Editing a nanobody against an anti-sigma factor antagonist

The starting design is a nanobody of 123 residues that rests its third complementarity-determining loop, CDR3, against a mostly helical face of an anti-sigma factor antagonist from Actinomycetes. Every structure here, and every effect on binding, comes from calculation rather than experiment.

Target: MPVVVIGGEIDTSNDAEISRVIGAQLEPRMPLVVVDLRKVRFLGSAGVRLLLENHLLARSVGTTFIVVADHRVVLRPLEITGLDHIVELHSGFPELVDHSSP

Starting nanobody: QVQLVESGGGLVQAGGSLRLSCAASESLSSFRTMGWFRQAPGPEREFVATINTGNGKTYYRNSVKGRFTISRDNAKNTVYLQMNNMKPEDTAVYYCAATLLVFVDDPALYLYWGQGTQVTVSS

The two are predicted to dock like this:
Amino acid sequence: MPVVVIGGEIDTSNDAEISRVIGAQLEPRMPLVVVDLRKVRFLGSAGVRLLLENHLLARSVGTTFIVVADHRVVLRPLEITGLDHIVELHSGFPELVDHSSP
Amino acid sequence: QVQLVESGGGLVQAGGSLRLSCAASESLSSFRTMGWFRQAPGPEREFVATINTGNGKTYYRNSVKGRFTISRDNAKNTVYLQMNNMKPEDTAVYYCAATLLVFVDDPALYLYWGQGTQVTVSS
Repeated sequence: MPVVVIGGEIDTSNDAEISRVIGAQLEPRMPLVVVDLRKVRFLGSAGVRLLLENHLLARSVGTTFIVVADHRVVLRPLEITGLDHIVELHSGFPELVDHSSP
Repeated sequence: QVQLVESGGGLVQAGGSLRLSCAASESLSSFRTMGWFRQAPGPEREFVATINTGNGKTYYRNSVKGRFTISRDNAKNTVYLQMNNMKPEDTAVYYCAATLLVFVDDPALYLYWGQGTQVTVSS
């Protein structure tokens, strides 16, 4: 199970590199990819966009895409933009995957 | 792949009107927000108007309120921008854009863009 751990600030200065790292995990068509944002201190519009783009890419290749976040710094931009209703979002790891159907 | 195709641009005299159309290749319900941005000479695309494709609520840049109206026709998968009482400062390339996100005026949050249509307002 690939886990991409990101820390610091996510903005236009590093969004392309972060997208390449996440995208590399999607190439093997794994059933699940996790992006852990619990160490992120700032999530700008570029960060919201890259999460949305990679969510769509994961859907297109049949990969479940999960975001882990537990701080307002990340959760608030997700709530304001409505991305929290699009991506699968969990507060912790390793109990992310629920094998029960919803 | 989502395609947005703008039409209706052209030359108009100050005080005149134009109506822009944006035809989407998918149902408008595939998006949450659609809108119009414009770019005059300079680096930034500026917000003009958006419509929430679910509830139909609209938002406008202050400088166009009362003059421009965004609307939609779900049966035609089309969003419109009616531009009245146009001014020379409205001269720009106008872009249609769409996103899955809720009400946003930041062009960085839009995933899909049309090719743009030139609107020129002469004095």

Numbering runs sequentially along each chain, without an antibody scheme. The binder's Leu100, Leu101, Leu109 and Leu111 cover a greasy patch formed by the target's Val48, Leu52, Leu56 and Leu83. The binder's Asp106 hydrogen bonds to target Ser45, its Val102 pairs backbone to backbone with target Thr81, and its Ala108 and Tyr110 offer backbone hydrogen bonds to target Arg49. Each round edits the binder and compares it with the baseline, the best design so far.

Round 1 puts tyrosine in place of both Leu101 and Asp106, glutamate in place of Tyr110 and leucine in place of Tyr112. The predicted binder is far inferior to the baseline. Leu101 sits among the target's Leu52, Thr81 and Leu83, where a phenol may fit badly, but the variant has no reliable placement and no single edit can be blamed.

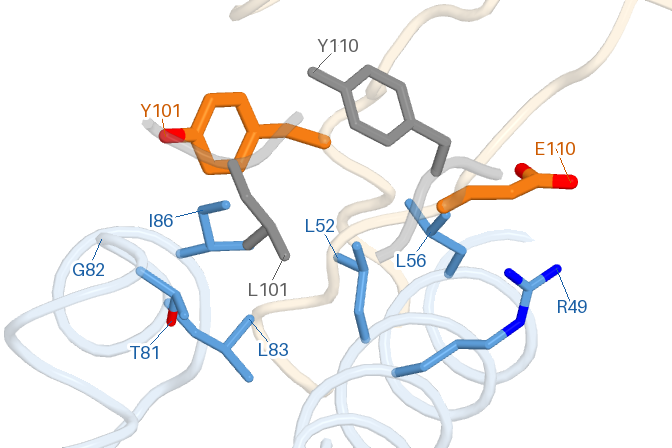
Tyrosine at 101 and glutamate at 110, overlaid on the earlier pose near target Arg49, Leu52 and Leu83, with old side chains gray, new ones orange and target residues blue. Here and below, any dashes link polar atoms that lie close in one sampled model; some don't hold up in repeat predictions, and the text doesn't count them.

Round 2 tries lysine in place of Asp106 and alanine in place of Tyr110, which is expected to impair binding severely. The docking becomes uncertain. Lysine replaces the carboxylate that bonds to target Ser45 and may bring positive charge unfavorably close to target Arg49.

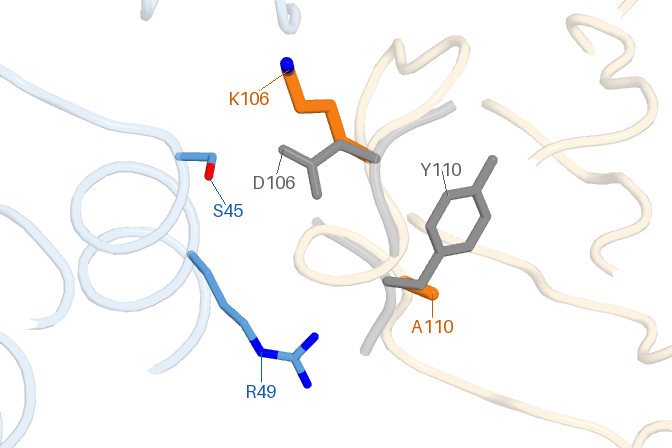
Lysine at 106 and alanine at 110, with target Ser45 and Arg49.

Round 3 combines proline in place of Leu101, lysine in place of Asp106, tyrosine in place of Pro107 and histidine in place of Tyr110. Predicted binding strength is far lower than the baseline's, and no dependable complex emerges. Besides giving up Leu101's packing, moving a proline within CDR3 could reshape the loop.

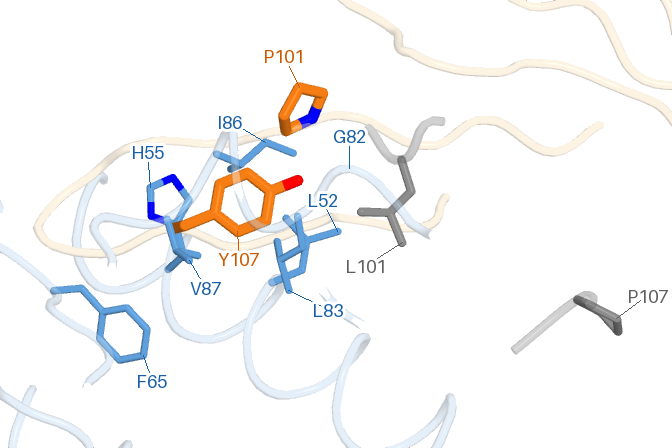
Tyrosine at 107 and proline at 101, overlaid on the earlier pose near target Leu52, Leu83 and Ile86.

Round 4 tests phenylalanine in place of Leu100. Relative to the baseline, this makes a much poorer predicted binder, with no settled position on the target. The leucine nestles against the target's Leu52 and Leu56. Phenylalanine is also hydrophobic, so its larger, flat shape is the likelier problem.

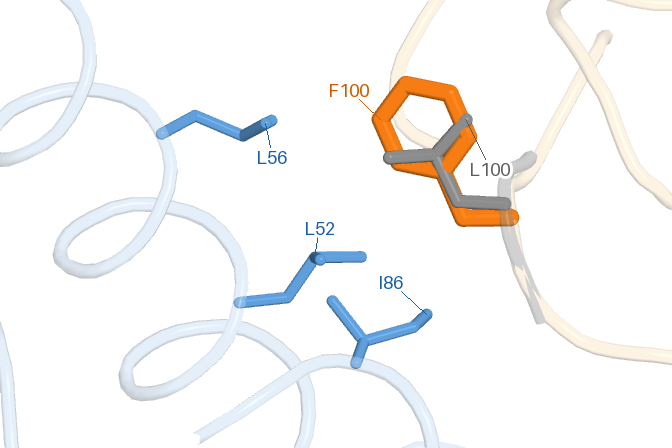
Phenylalanine at 100, overlaid on the earlier pose near target Leu52, Leu56 and Ile86.

Round 5 introduces glycine in place of Val102 and aspartate in place of Ala108. The pair hinders modelled binding and leaves the pose in doubt. Both original residues bond through their backbones, to target Thr81 and Arg49 respectively. Such bonds depend on loop shape, which a flexible glycine or a new charge might disturb.

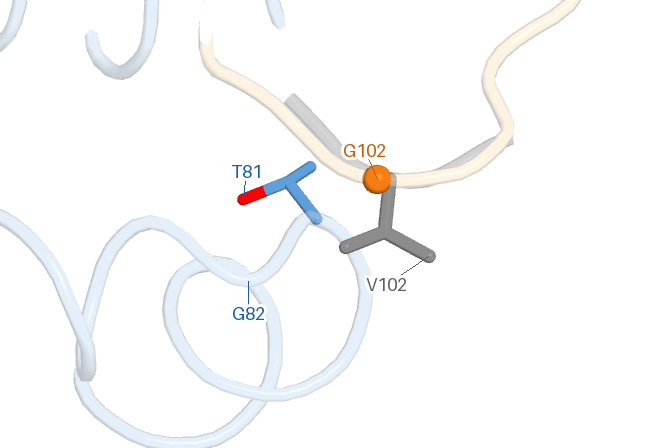
Glycine at 102, with target Thr81 and Gly82.

Round 6 isolates histidine in place of Tyr110. The binder is predicted to be inferior to the baseline, and its placement is unclear. Tyr110 reaches target Arg49 through its backbone, which histidine shares, so the contacts do not explain the loss. The tyrosine ring may support the loop itself.

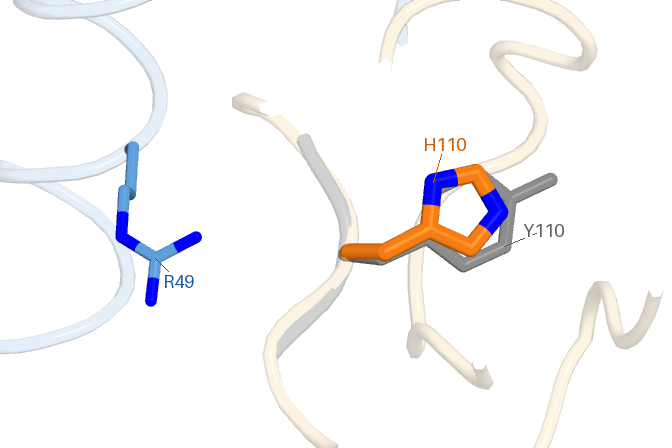
Histidine at 110, with target Arg49.

Round 7 brings tryptophan in place of Thr99, methionine in place of Leu100, serine in place of Val102 and isoleucine in place of Tyr112. The set is expected to impair binding greatly and yields no trustworthy pose. Leu100's fit against target Leu52 and Leu56 may be lost, though the other edits could contribute.

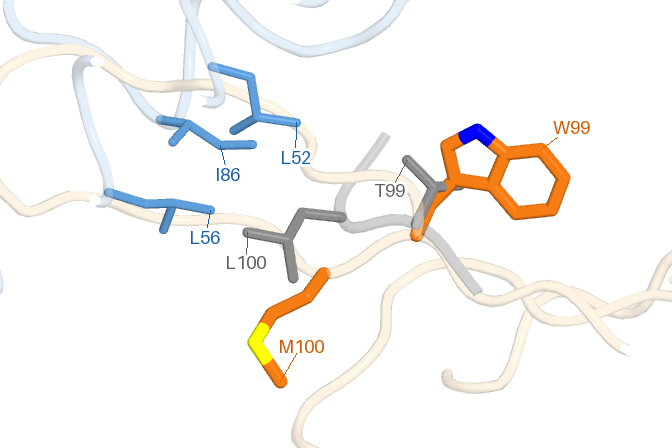
Methionine at 100 and tryptophan at 99, overlaid on the earlier pose near target Leu52, Leu56 and Ile86.

Round 8 uses leucine in place of Pro107 and alanine in place of Tyr112. Computed binding strength is lower than the baseline's. The new leucine only grazes target Arg49, which the binder's Leu109 now also leans on, while alanine loses tyrosine's faint touch on target Leu56. That lost reach, or the loss of proline's stiffness, may outweigh the gains.

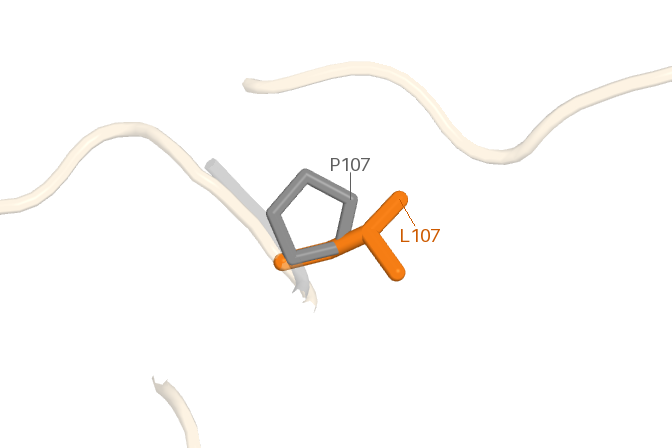
Leucine at 107, with no target residue close enough to draw.

Round 9 tests valine in place of Asp106, making the binder a much poorer one in the prediction. No convincing complex forms. Valine's side chain cannot accept a hydrogen bond from target Ser45, and because this edit stands alone, it suggests that the aspartate is an important polar anchor.

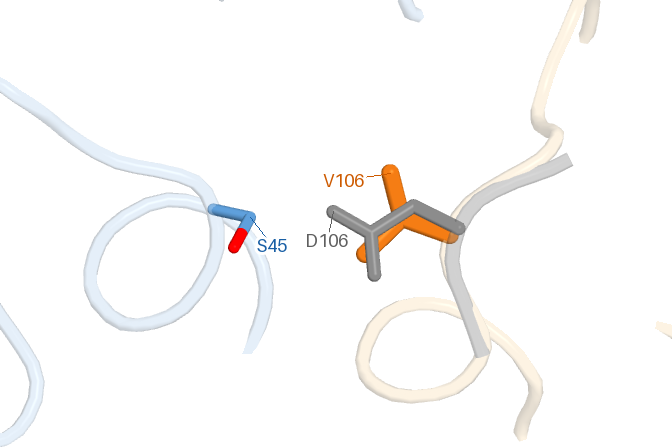
Valine at 106, with target Ser45.

Round 10 pairs proline in place of Thr99 with tryptophan in place of Tyr110. This strongly hinders predicted binding and leaves the docking unresolved. Thr99 has no lasting target contact and Tyr110 bonds by its backbone, so the damage may come through the shape of CDR3.

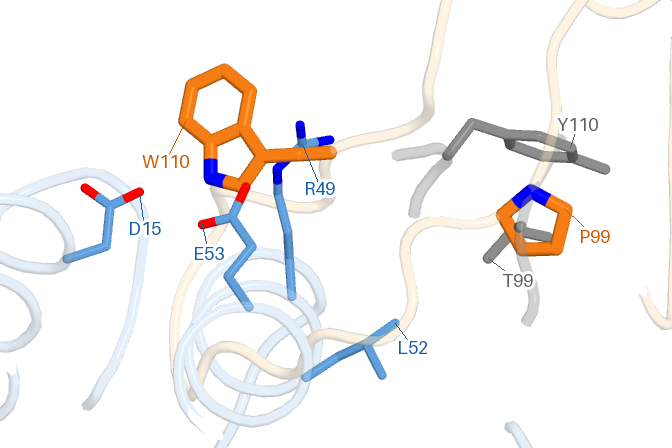
Tryptophan at 110 and proline at 99, overlaid on the earlier pose near target Arg49, Leu52 and Glu53.

Round 11 tries isoleucine in place of Leu100. The modelled binder is far inferior to the baseline and cannot be placed with confidence. Isoleucine matches leucine in size but branches nearer the backbone. Together with the phenylalanine result, this implies that the spot beside target Leu52 and Leu56 selects for shape.

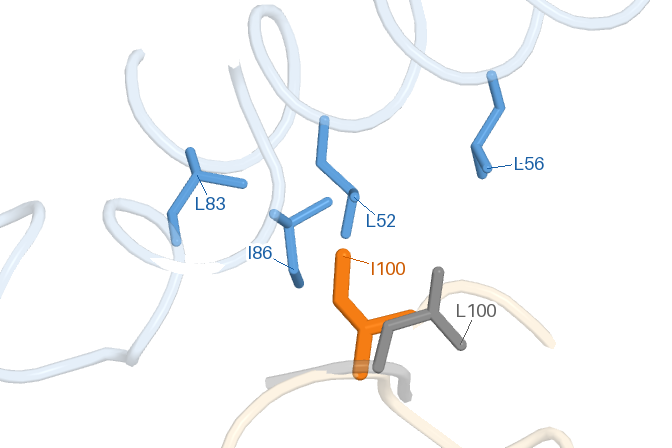
Isoleucine at 100, overlaid on the earlier pose near target Leu52, Leu56 and Ile86.

Round 12 puts glutamine in place of Ala108 and tryptophan in place of Tyr112, which is expected to improve binding. Glutamine keeps the backbone bond to target Arg49. Where tyrosine only brushed target Leu56, the larger indole rests firmly against it, plausibly extending the hydrophobic interface, although neither edit is tested alone here. Both carry forward into a new baseline.

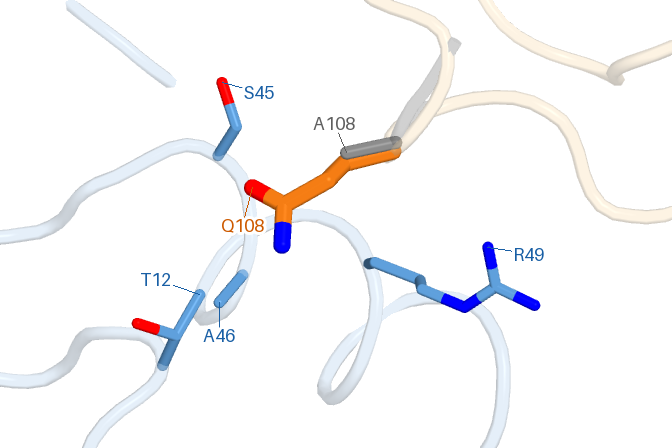
Glutamine at 108, with target Thr12, Ser45, Ala46 and Arg49.

Round 13 tests serine in place of Thr99. Predicted binding strength falls far below the baseline's, and the pose becomes unreliable. Threonine only skims target Leu52, too little to explain such a drop. Its extra methyl group may instead help set the base of CDR3.

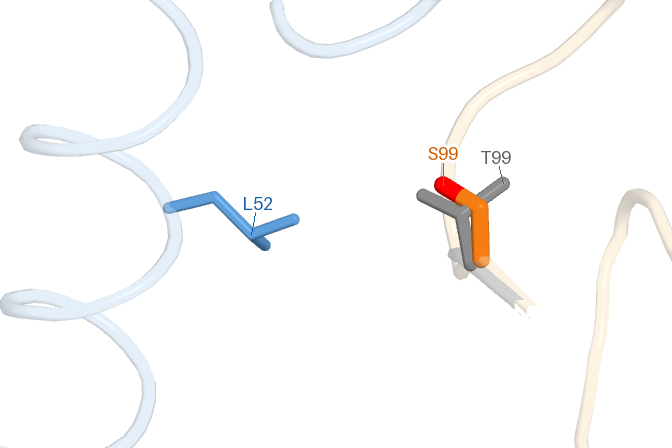
Serine at 99, with target Leu52.

Round 14 combines serine in place of Asn55, in CDR2, with tyrosine in place of Val102. Relative to the baseline, the result is a poorer predicted binder. Position 55 stays clear of the target. Tyrosine retains valine's backbone bond and packing with target Thr81 and also reaches target Gly82, so the contacts give no reason for the decline.

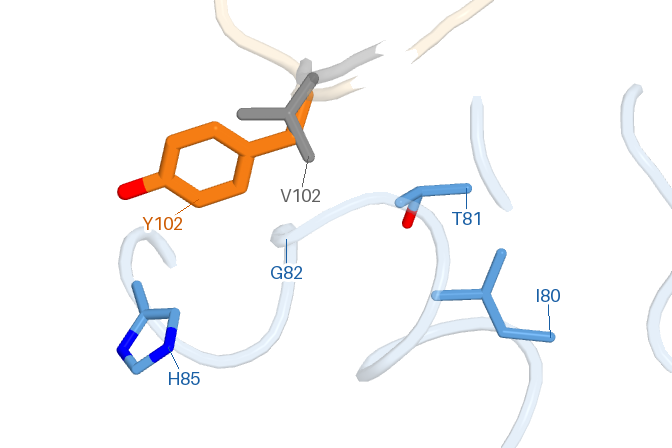
Tyrosine at 102, with target Ile80, Thr81, Gly82 and His85.

Round 15 introduces phenylalanine in place of Ser29, leucine in place of Arg32, isoleucine in place of Val102 and alanine in place of Gln108. Together they hinder computed binding. The first two, in CDR1, make no stable target contact, and isoleucine keeps hold of target Thr81 while adding Gly82. Alanine loses the backbone bond to target Arg49, a possible cause, although it makes that bond in the starting design.

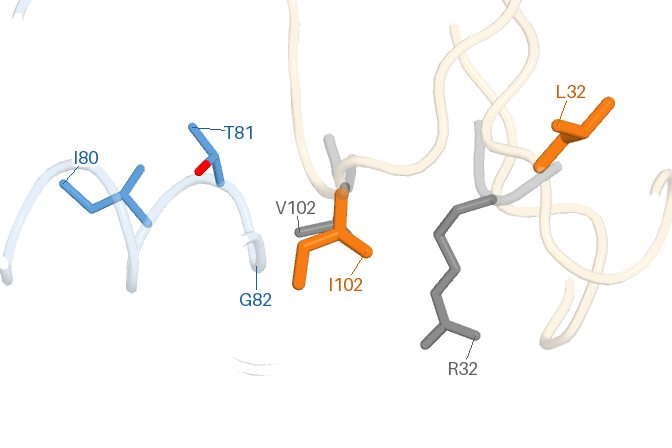
Isoleucine at 102 and leucine at 32, with target Ile80, Thr81 and Gly82.

Round 16 has lysine in place of Leu100, histidine in place of Leu101, methionine in place of Tyr110 and serine in place of Leu111. The predicted binder is far inferior to the baseline, with no credible pose. The replaced leucines all press on target Leu52, and polar or charged substitutes are presumably costly to bury there.

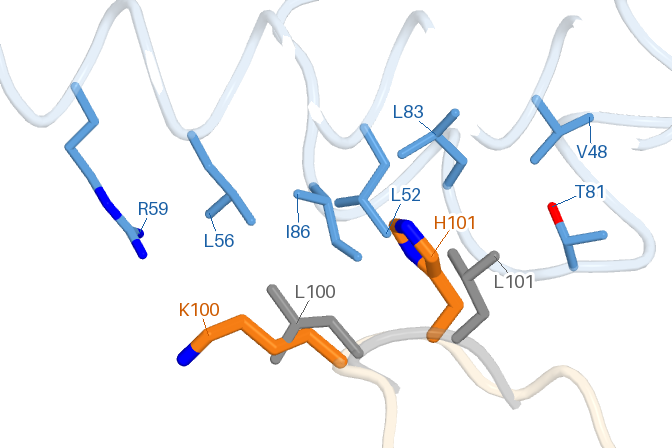
Histidine at 101 and lysine at 100, overlaid on the earlier pose near target Leu52, Leu56 and Leu83.

Round 17 tries glutamine in place of Leu100 and aspartate in place of Gln108. This is expected to impair binding sharply, and the docking is indeterminate. An amide is a poor partner for target Leu52 and Leu56, consistent with the other results at 100. Aspartate's share, near target Arg49, remains unknown.

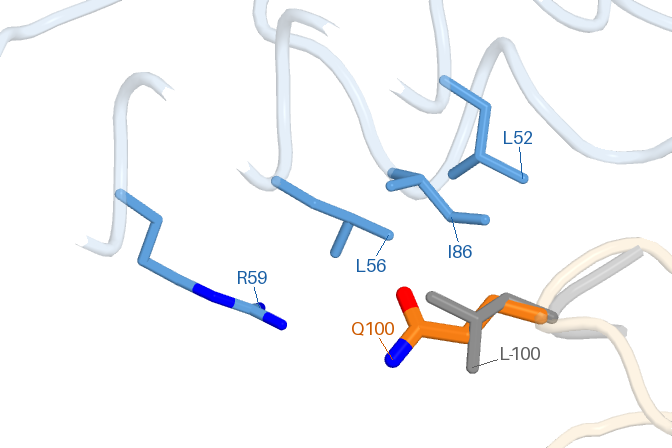
Glutamine at 100, with target Leu52, Leu56, Arg59 and Ile86.

Round 18 combines valine in place of Thr53, serine in place of Asn55, tyrosine in place of Val102 and glycine in place of Val104. Modelled binding strength is higher than the baseline's, and all four edits carry forward. Tyr102 keeps the backbone bond to target Thr81 and now lies against target Gly82, His85 and Ile86. The binder's Leu101 gains target Val48, while its Phe103 leans on target Ile80 and bonds backbone to backbone with Thr81.

The edits at 55 and 102 fare worse by themselves in round 14, so the difference lies with Val53, Gly104 or both, though neither engages the target. One possibility is that glycine lets the loop settle more closely.

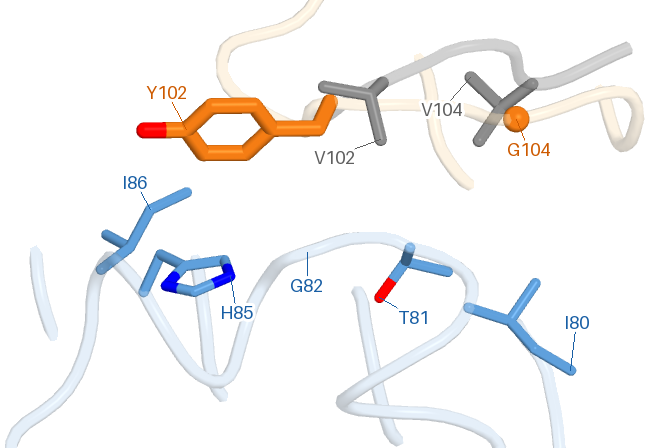
Tyrosine at 102 and glycine at 104, with target Ile80, Thr81, Gly82, His85 and Ile86.

Round 19 tests glycine in place of Phe103. Relative to the baseline, this makes a better predicted binder, and the edit is kept. Position 103 gives up its contacts with target Ile80 and Thr81. Tyr102 shifts from target His85 and Ile86 onto Thr81, Trp112 regains its packing on target Leu56, and Asp106 stops packing against target Ser45 but still hydrogen bonds to it. Shedding the ring may let the loop seat its other side chains better.

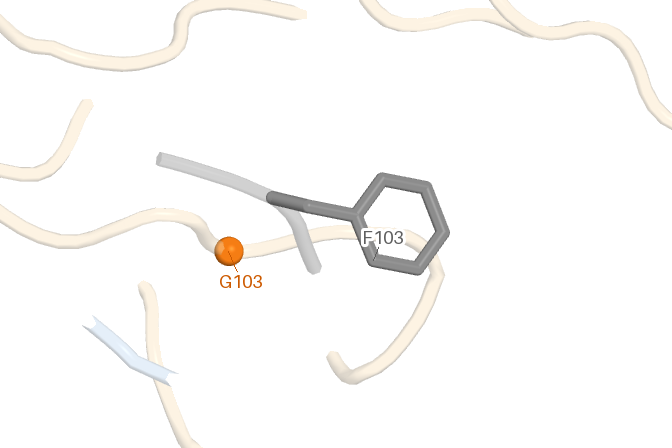
Glycine at 103, with the old binder overlaid on the new pose and no target residue close enough to draw.

This design is the best overall, with a confidently modelled interface and predicted binding far better than the start's. It carries Val53, Ser55, Tyr102, Gly103, Gly104, Gln108 and Trp112.

Final nanobody: QVQLVESGGGLVQAGGSLRLSCAASESLSSFRTMGWFRQAPGPEREFVATINVGSGKTYYRNSVKGRFTISRDNAKNTVYLQMNNMKPEDTAVYYCAATLLYGGDDPQLYLWWGQGTQVTVSS

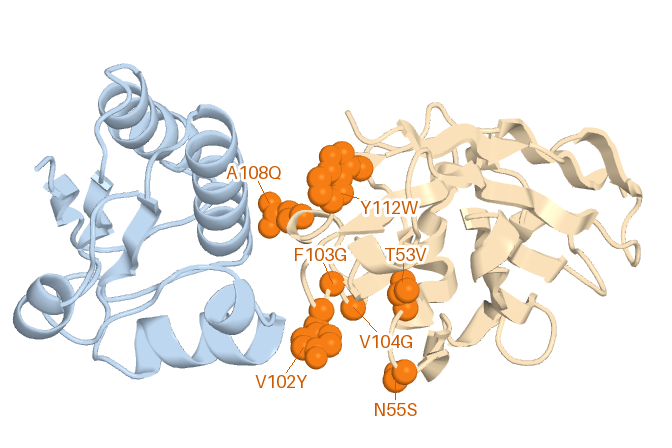
The final complex, with the target pale blue, the binder pale orange and side chains that differ from the start as orange spheres.

For this target, the predictions favor a CDR3 that lays leucines at 100, 101, 109 and 111 across the target's Val48, Leu52, Leu56 and Leu83, with tryptophan at 112 also covering Leu56. They favor aspartate at 106 for target Ser45, and backbone hydrogen bonds from glutamine at 108 to target Arg49 and from 102 to target Thr81. Tyrosine suits 102 in the company of the CDR2 edits and the neighboring glycines.

The predictions argue against replacing Leu100, even with other hydrophobic residues, against polar groups on the leucine patch, and against removing the carboxylate at 106. They also favor leaving Thr99 and Tyr110 alone, since side chains that do little directly against the target may still hold the loop in shape.